# Reshaping a minibinder against NADH-quinone oxidoreductase subunit E

A phenylalanine sits on a target loop just before a helix, offering its aromatic ring to a binder. Two more phenylalanines follow along that helix, and charged residues lie nearby. The target is NADH-quinone oxidoreductase subunit E from Cetobacterium, possibly a single domain of it.

Target sequence: MRENFYEELDIFIENLSDKKNDYKILSYVVEELGYIPEEVKRYICKKLDIFPFTLEGTINFYPKLKNSNKKLIKICKGRVCGKKSTEILNYLEKYLNDKDEYVLEIVGCLGRCNKGPNIWIEGDIYSYNTFEDIKKILEDIRRK

Starting minibinder, 64 residues: GKLVYIRIFNDDGKRRYEFSVEVEFKNYDPEDPEQEARFEKVWEKVQKENFSPEEIIKLFQEAQ

Backbone model:
């Protein structure tokens, strides 16, 4: 979790037209972190002055939030030719399916296009050229 | 009193819907485990049965 996450979360909540909209707040957390950490759930409950069962109700009701117990991986195809990108994506999907820990989302841009194709894992962005690069990144994250 | 926003979810196998009630409490303490247990029982009940928003508000107020 990045150093200033809670400061940015507070700003996001303050800018909401409905500051009690837990769905939008939870959606922001998933967008920023790829899942909803238990400590963040407790923080939101205190911030909104609600019981944990209320927040869990929202999480379980919306499909976008219900899968937040698995960590989201975002991958951009970059501007590399489609055949190479397709092969990497196929290997990655098969590899992650065996782990049952992650959910993969293909996106158009992660904001670092000048560094090549990128993958977003647990809030951090990594560049890759091959599937083996991605595999090493995931193995290094898992060892921490 | 304190106004607390409580979201209610229903899934009767045919459709899913949600709504919210705003409940005024005299004694609200989200860190009290006994109050939390009473409210959770009410919350579970109102999602299984058909209650009006006014009835839901009363059930939570009676459980405080």
């Amino acid at each position: 979790m990045r150093e200033n996450f809670y400061e940015e979360l507070d700003i996001f909540i303050e800018n909401l037209s409905d500051k009690k909209n837990d769905y939008k707040i939870l959606s922001y957390v998933v967008e920023e972190l790829g899942y909803i950490p238990e400590e963040v759930k407790r923080y939101i409950c205190k911030k909104l002055d609600i019981f944990p069962f209320t927040l869990e109700g929202t999480i379980n009701f919306y499909p976008k939030l219900k899968n937040s117990n698995k960590k989201l991986i975002k991958i951009c195809k970059g501007r590399v030719c489609g055949k190479k990108s397709t092969e990497i994506l196929n290997y990655l999907e098969k590899y992650l399916n065996d782990k049952d820990e992650y959910v993969l989302e293909i996106v158009g841009c992660l904001g670092r296009c000048n560094k090549g194709p990128n993958i977003w894992i647990e809030g951090d962005i990594y560049s890759y050229n091959t599937f083996e690069d991605i595999k090493k990144i995931l193995e290094d994250i898992r060892r921490k | 009193g304190k106004l607390v926003y409580i979201r209610i979810f229903n899934d009767d196998g045919k459709r899913r819907y949600e709504f919210s009630v705003e409940v005024e409490f005299k004694n609200y303490d989200p860190e009290d485990p006994e109050q939390e247990a009473r409210f959770e029982k009410v919350w579970e009940k109102v999602q299984k049965e058909n209650f009006s928003p006014e009835e839901i508000i009363k059930l939570f107020q009676e459980a405080q």

All structures and effects on binding here are computed predictions, not measurements. Each variant is made from, and compared with, the best design so far, called the template.

## Phe9→Val

Is predicted binding better after Phe9→Val, or not?

It is worse, so the template stays. Phe9, on the binder's first strand, lies against target Gly57, Thr58 and Phe61. Glycine leaves room on a helix surface that a broad ring can fill, and valine probably falls short. The variant cannot be placed reliably, so its contacts are unknown.

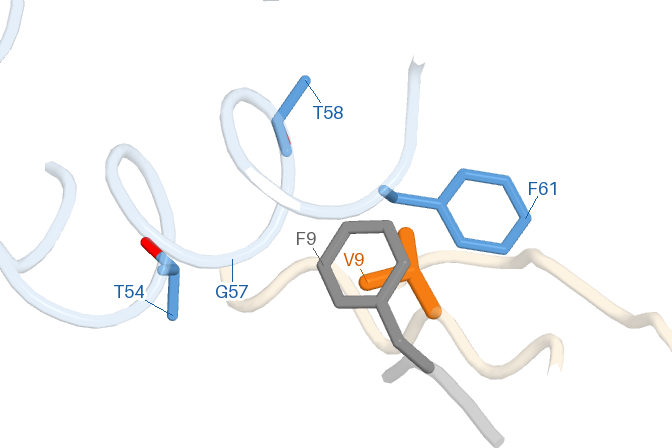
Phe9→Val, with the old side chain gray, the new one orange, and target Thr54, Gly57, Thr58 and Phe61 blue. Only one of the repeated predictions is pictured each time, with dashes for its possible hydrogen bonds; some don't hold up in repeat predictions, and the text doesn't count them.

## Tyr5→Met

How does Tyr5→Met alter the modelled interaction?

It enhances it, and Met5 enters the template. Tyrosine at this first-strand position rests on target Lys20. Methionine reaches target Ile50, and binder Arg7 gains contact with target Thr54. A flexible, nonpolar chain may fit beside isoleucine more easily than a rigid ring.

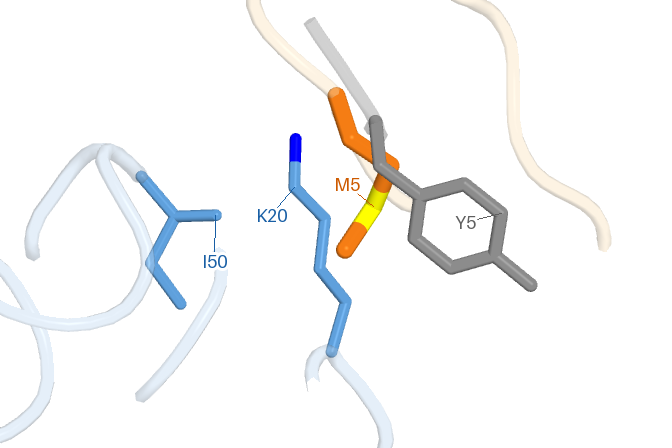
Tyr5→Met beside target Lys20 and Ile50.

## Tyr17→Ala

Does Tyr17→Ala weaken or strengthen the predicted association?

It weakens it greatly, and is dropped. Tyr17, on the binder's second strand, only grazes target Phe61, yet the alanine variant has no dependable docking position. So slight a contact does not explain the loss; the ring may support the binder's own fold.

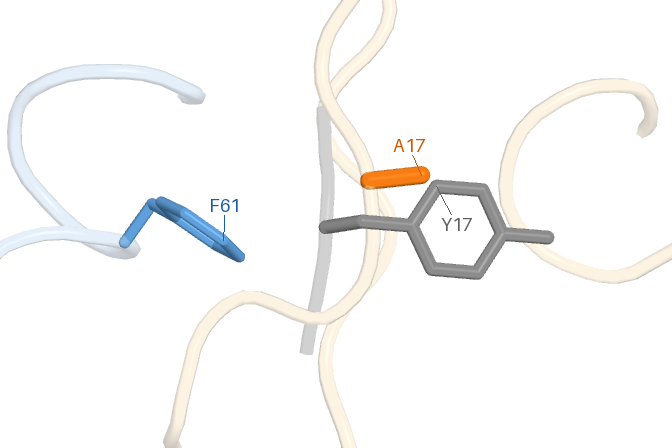
Tyr17→Ala laid onto the earlier design's pose, with target Phe61.

## Ser20→Pro and Phe51→Leu

Are the binder edits Ser20→Pro and Phe51→Leu together expected to help, hurt or be neutral?

They hurt badly, and neither is kept. Binder Ser20, on the second strand, and binder Phe51, in a loop, have no lasting contact with the target, and the variant's placement is uncertain. Proline can disrupt a sheet's hydrogen bonds, while leucine could loosen internal packing. Either edit, or both, could be responsible.

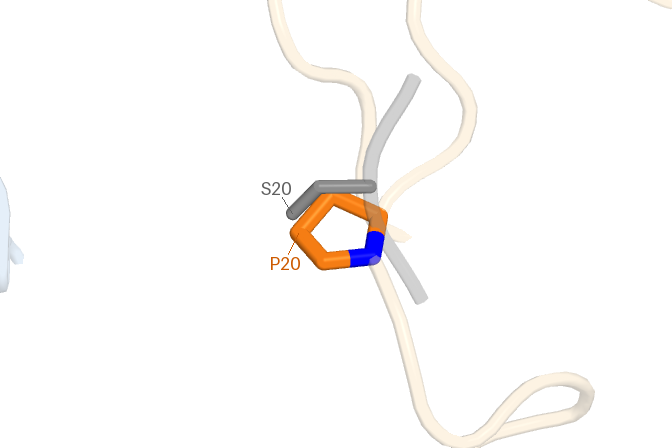
Ser20→Pro, with no target residue close enough to draw.

## Glu40→Lys

Is computed binding better after Glu40→Lys?

Better, yes, and Lys40 is carried forward. Both side chains lean on target Phe53 from the binder's first helix. Elsewhere, binder Lys2 settles against target Asp49, binder Met5 reaches target Thr54, and the backbone of binder Leu3 hydrogen-bonds to target Lys20. Removing a negative charge beside an aromatic ring may let the binder seat more closely.

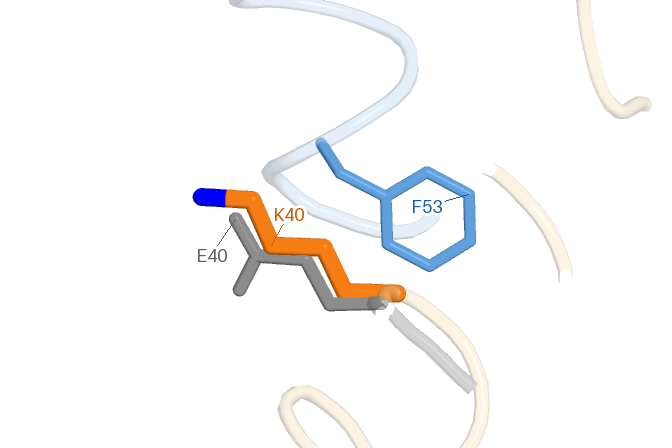
Glu40→Lys beside target Phe53.

## Phe9→Asn

What does Phe9→Asn do to the predicted interaction?

It diminishes it sharply, so Phe9 stays. Asparagine still meets target Phe61 but leaves Gly57 and Thr58. Binder Arg7 gains a hydrogen bond to target Thr58, while contacts with target Lys20 and Asp22 thin out. A small polar amide seems a poor cover for this patch.

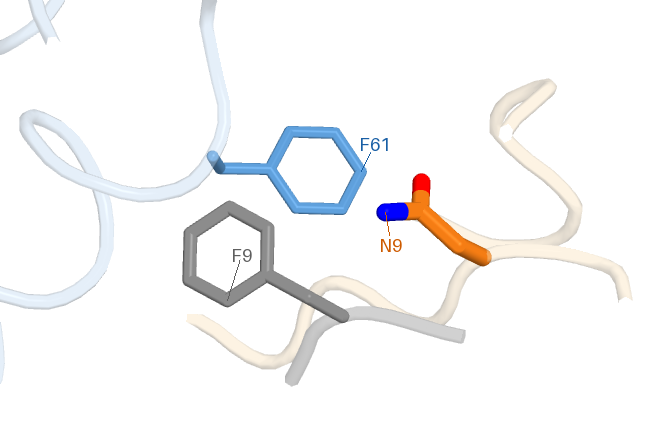
Phe9→Asn near target Phe61, with the old binder laid onto the new pose.

## Lys40→Val

Does Lys40→Val weaken or strengthen the modelled association?

It does neither appreciably, and the template keeps lysine. Valine also touches target Phe53, as binder Ile6 now does, and the backbone of binder Arg7 hydrogen-bonds to target Thr54. Since an uncharged residue serves about equally well, the earlier gain probably owes more to losing glutamate than to adding positive charge.

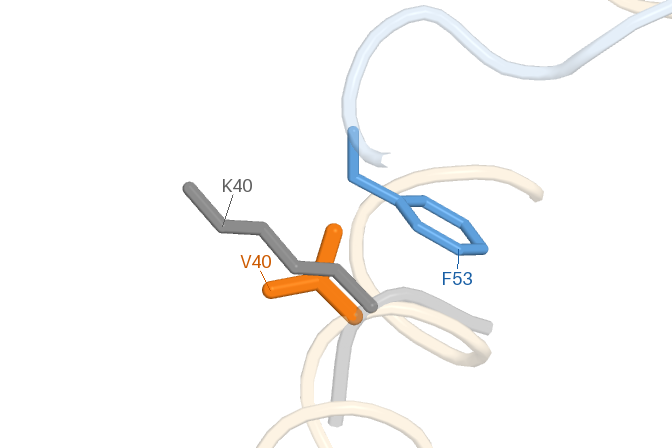
Lys40→Val beside target Phe53.

## Glu36→Met

Does Glu36→Met help predicted binding, hurt it or leave it alone?

It hurts a great deal, and is discarded. From the binder's first helix, Glu36 lies against target Pro52 and Phe53 and hydrogen-bonds to the Phe53 backbone. Methionine touches target Phe51 instead. Other binder residues gain contact with that ring, but packing against target Thr54 and Asp22 is lost. A carboxylate suits the exposed backbone amides at the start of a helix, which likely explains the preference.

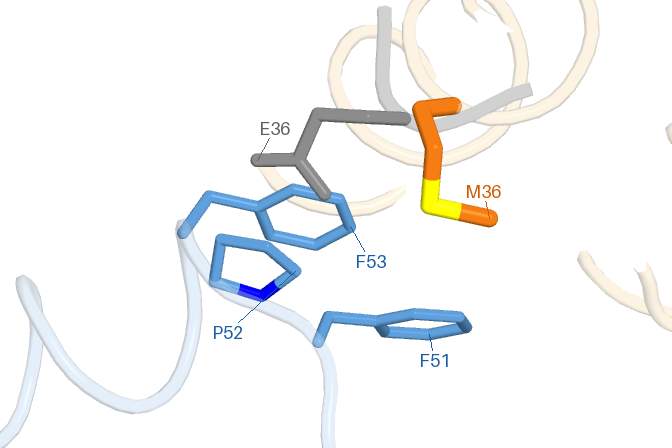
Glu36→Met with target Phe51, Pro52 and Phe53.

## Phe9→Ile

Is binding expected to be better after Phe9→Ile, or not?

It is far worse, and Phe9 remains. Isoleucine retains target Phe61 but gives up Gly57 and Thr58, and binder Leu3 loses its hydrogen bond to target Lys20. Taken with valine and asparagine, this suggests that the position needs a ring's reach and flatness as well as nonpolar character.

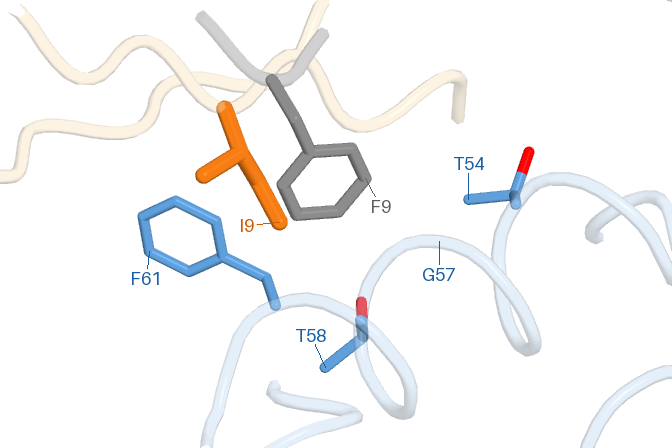
Phe9→Ile with target Thr54, Gly57, Thr58 and Phe61.

## Glu22→Lys

How does Glu22→Lys alter the computed interaction?

It leaves it essentially unaltered, and is not adopted. Binder Glu22, on the second strand, just brushes target Lys20, and lysine finds no regular partner. Binder Pro30 gains target Phe51, while binder Leu3 and Met5 lose contacts. Tolerance of a charge reversal suggests that this position contributes little.

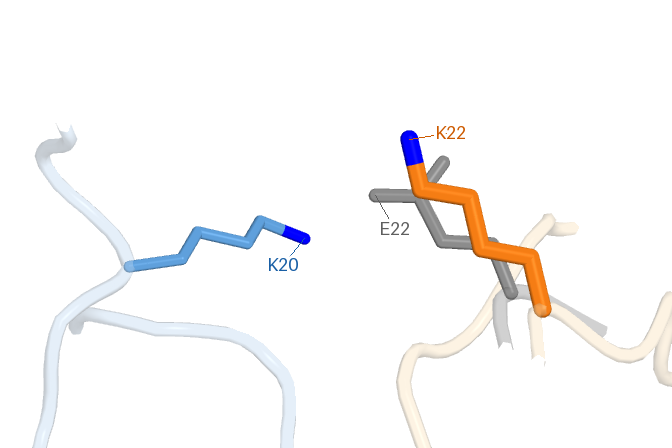
Glu22→Lys near target Lys20.

## Tyr28→Gln

Does Tyr28→Gln weaken or strengthen the predicted association?

It weakens it severely, so the template stands. Tyr28, in a binder loop, spans target Asp49, Ile50 and Phe51 and hydrogen-bonds to the Ile50 backbone. Glutamine keeps only the Phe51 contact, and binder Lys2, Leu3 and Met5 lose interactions too. The ring probably braces this end of the interface in a way a flexible amide cannot.

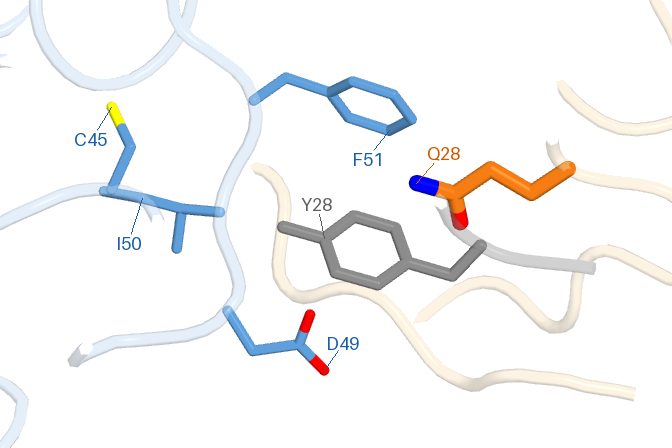
Tyr28→Gln with target Cys45, Asp49, Ile50 and Phe51.

## Glu18→Pro and Tyr28→Phe

Is Glu18→Pro with Tyr28→Phe helpful, harmful or neutral for modelled binding?

Harmful, and the pair is set aside. Binder Glu18, on the second strand, touches target Phe61 and hydrogen-bonds to target Tyr62; proline does neither. Binder Phe28 preserves tyrosine's packing but lacks its hydrogen bond, and contacts shift around binder Met5, Arg7 and Pro30. A proline within a strand is the likelier cause, though this variant cannot separate the edits.

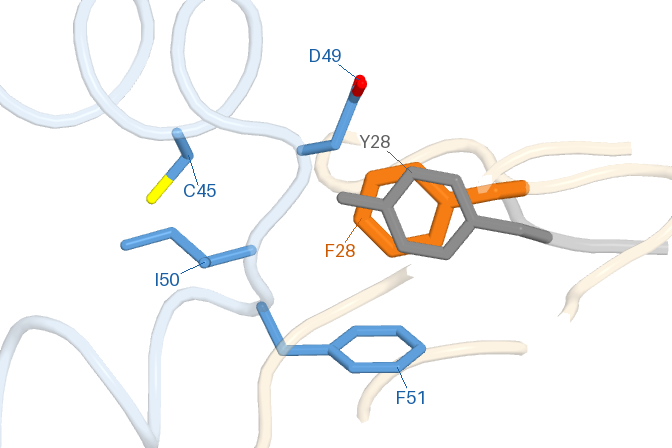
Tyr28→Phe with target Cys45, Asp49, Ile50 and Phe51.

## Tyr28→Phe and Phe39→Leu

Is predicted binding better after Tyr28→Phe with Phe39→Leu?

Better, yes, and both join the template. Binder Phe28 still covers target Asp49, Ile50 and Phe51, without the hydrogen bond. Leu39, on the binder's first helix, keeps the old ring's contacts with target Phe51 and Phe53. Binder Ile6 gains target Phe51, binder Pro30 gains target Lys46, and the backbone of binder Arg7 hydrogen-bonds to target Thr54.

Slimmer side chains may allow a closer fit, but neither edit can be credited alone. The hydroxyl appears dispensable here, which adds to the suspicion on Pro18 in the previous variant.

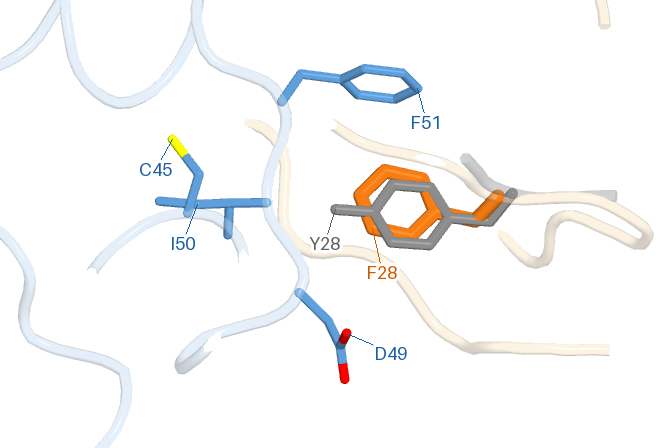
Tyr28→Phe beside target Cys45, Asp49, Ile50 and Phe51.

## Glu49→Gln

What does Glu49→Gln do to the modelled interaction?

It leaves it much the same, and the template is unchanged. Neither side chain at this binder loop position engages the target consistently, so removing the charge presumably has little to act on.

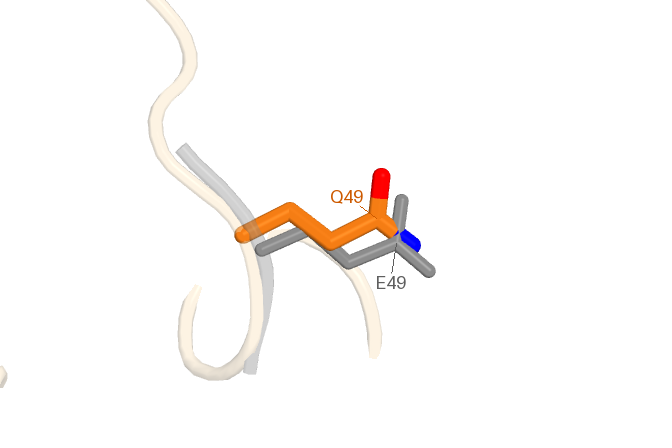
Glu49→Gln, with no target residue near enough to show.

## Phe60→Gln

Does Phe60→Gln weaken or strengthen the computed association?

It weakens it greatly, so Phe60 is retained. This residue on the binder's second helix only skims target Phe53, and glutamine makes no persistent contact. Binder Met5 and Arg7 lose their hold on target Lys20, and binder Ile6 leaves target Phe51, though binder Glu36 gains it. Such scattered changes suggest that the ring supports the binding face from within.

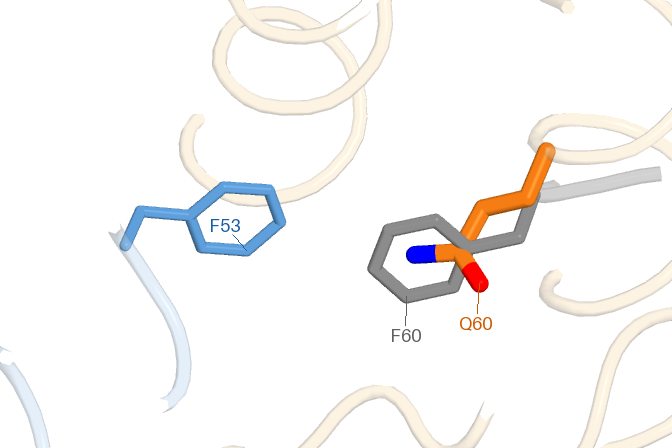
Phe60→Gln near target Phe53.

## Glu31→Asp

Is Glu31→Asp predicted to help, hurt or be neutral?

Neutral, so Glu31 stays. From a binder loop, glutamate both lies against target Lys46 and forms a salt bridge with it. The shorter aspartate keeps only the bridge, suggesting that the extra packing adds little.

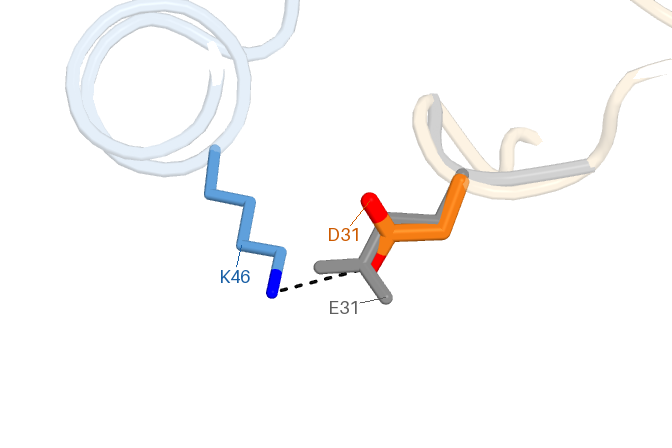
Glu31→Asp beside target Lys46.

## Trp43→Tyr

Is modelled binding better after Trp43→Tyr, or not?

It is worse, and the edit is left out. Trp43, on the binder's first helix, spans target Phe53 and Gly57, whereas tyrosine reaches only Phe53. Binder Met5, Ile6 and Arg7 also lose contacts. Tryptophan's larger ring system probably bridges this turn of the target helix better.

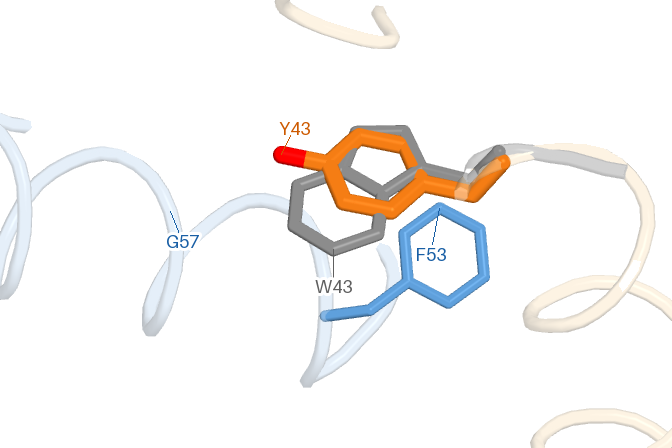
Trp43→Tyr with target Phe53 and Gly57.

## What this target wants

The best design carries Tyr5→Met, Tyr28→Phe, Phe39→Leu and Glu40→Lys. Its interface is confidently modelled, and its predicted binding ranks far above that of the start.

Its sequence: GKLVMIRIFNDDGKRRYEFSVEVEFKNFDPEDPEQEARLKKVWEKVQKENFSPEEIIKLFQEAQ

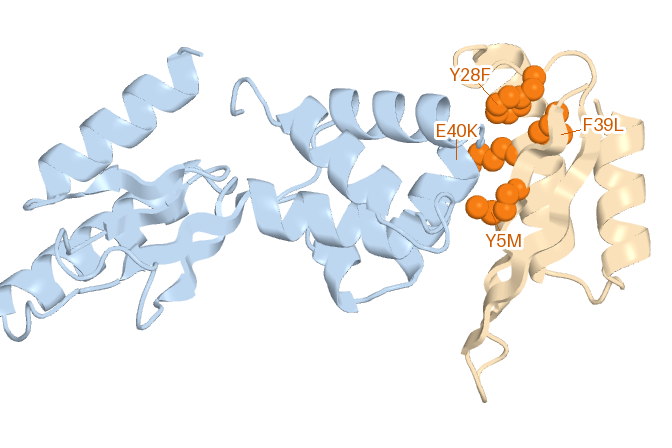
The whole final complex, with the target pale blue, the binder pale orange and side chains that differ from the start as orange spheres.

The predictions favor broad nonpolar cover of the target's phenylalanines and the surface around its Gly57. That means large rings at binder Phe9 and Trp43, and an aromatic residue at 28 against the target's Asp49 to Phe51 loop, best as Phe28 paired with Leu39. Flexible methionine suits binder position 5, and either lysine or valine suits 40.

Polar contacts frame this packing. Binder Glu36 bonds to the backbone of target Phe53, while binder Arg16 and Glu18 bond to target Phe61 and Tyr62. Binder Lys2, Arg7 and an acid at 31 form salt bridges with target Asp49, Asp22 and Lys46, respectively.

The predictions disfavor non-aromatic replacements at binder positions 9 and 28, a smaller ring at 43, glutamate at 40, losing the carboxylate at 36, and probably proline in the second strand. They also favor keeping binder Tyr17 and Phe60, which scarcely meet the target but may hold the binder in shape.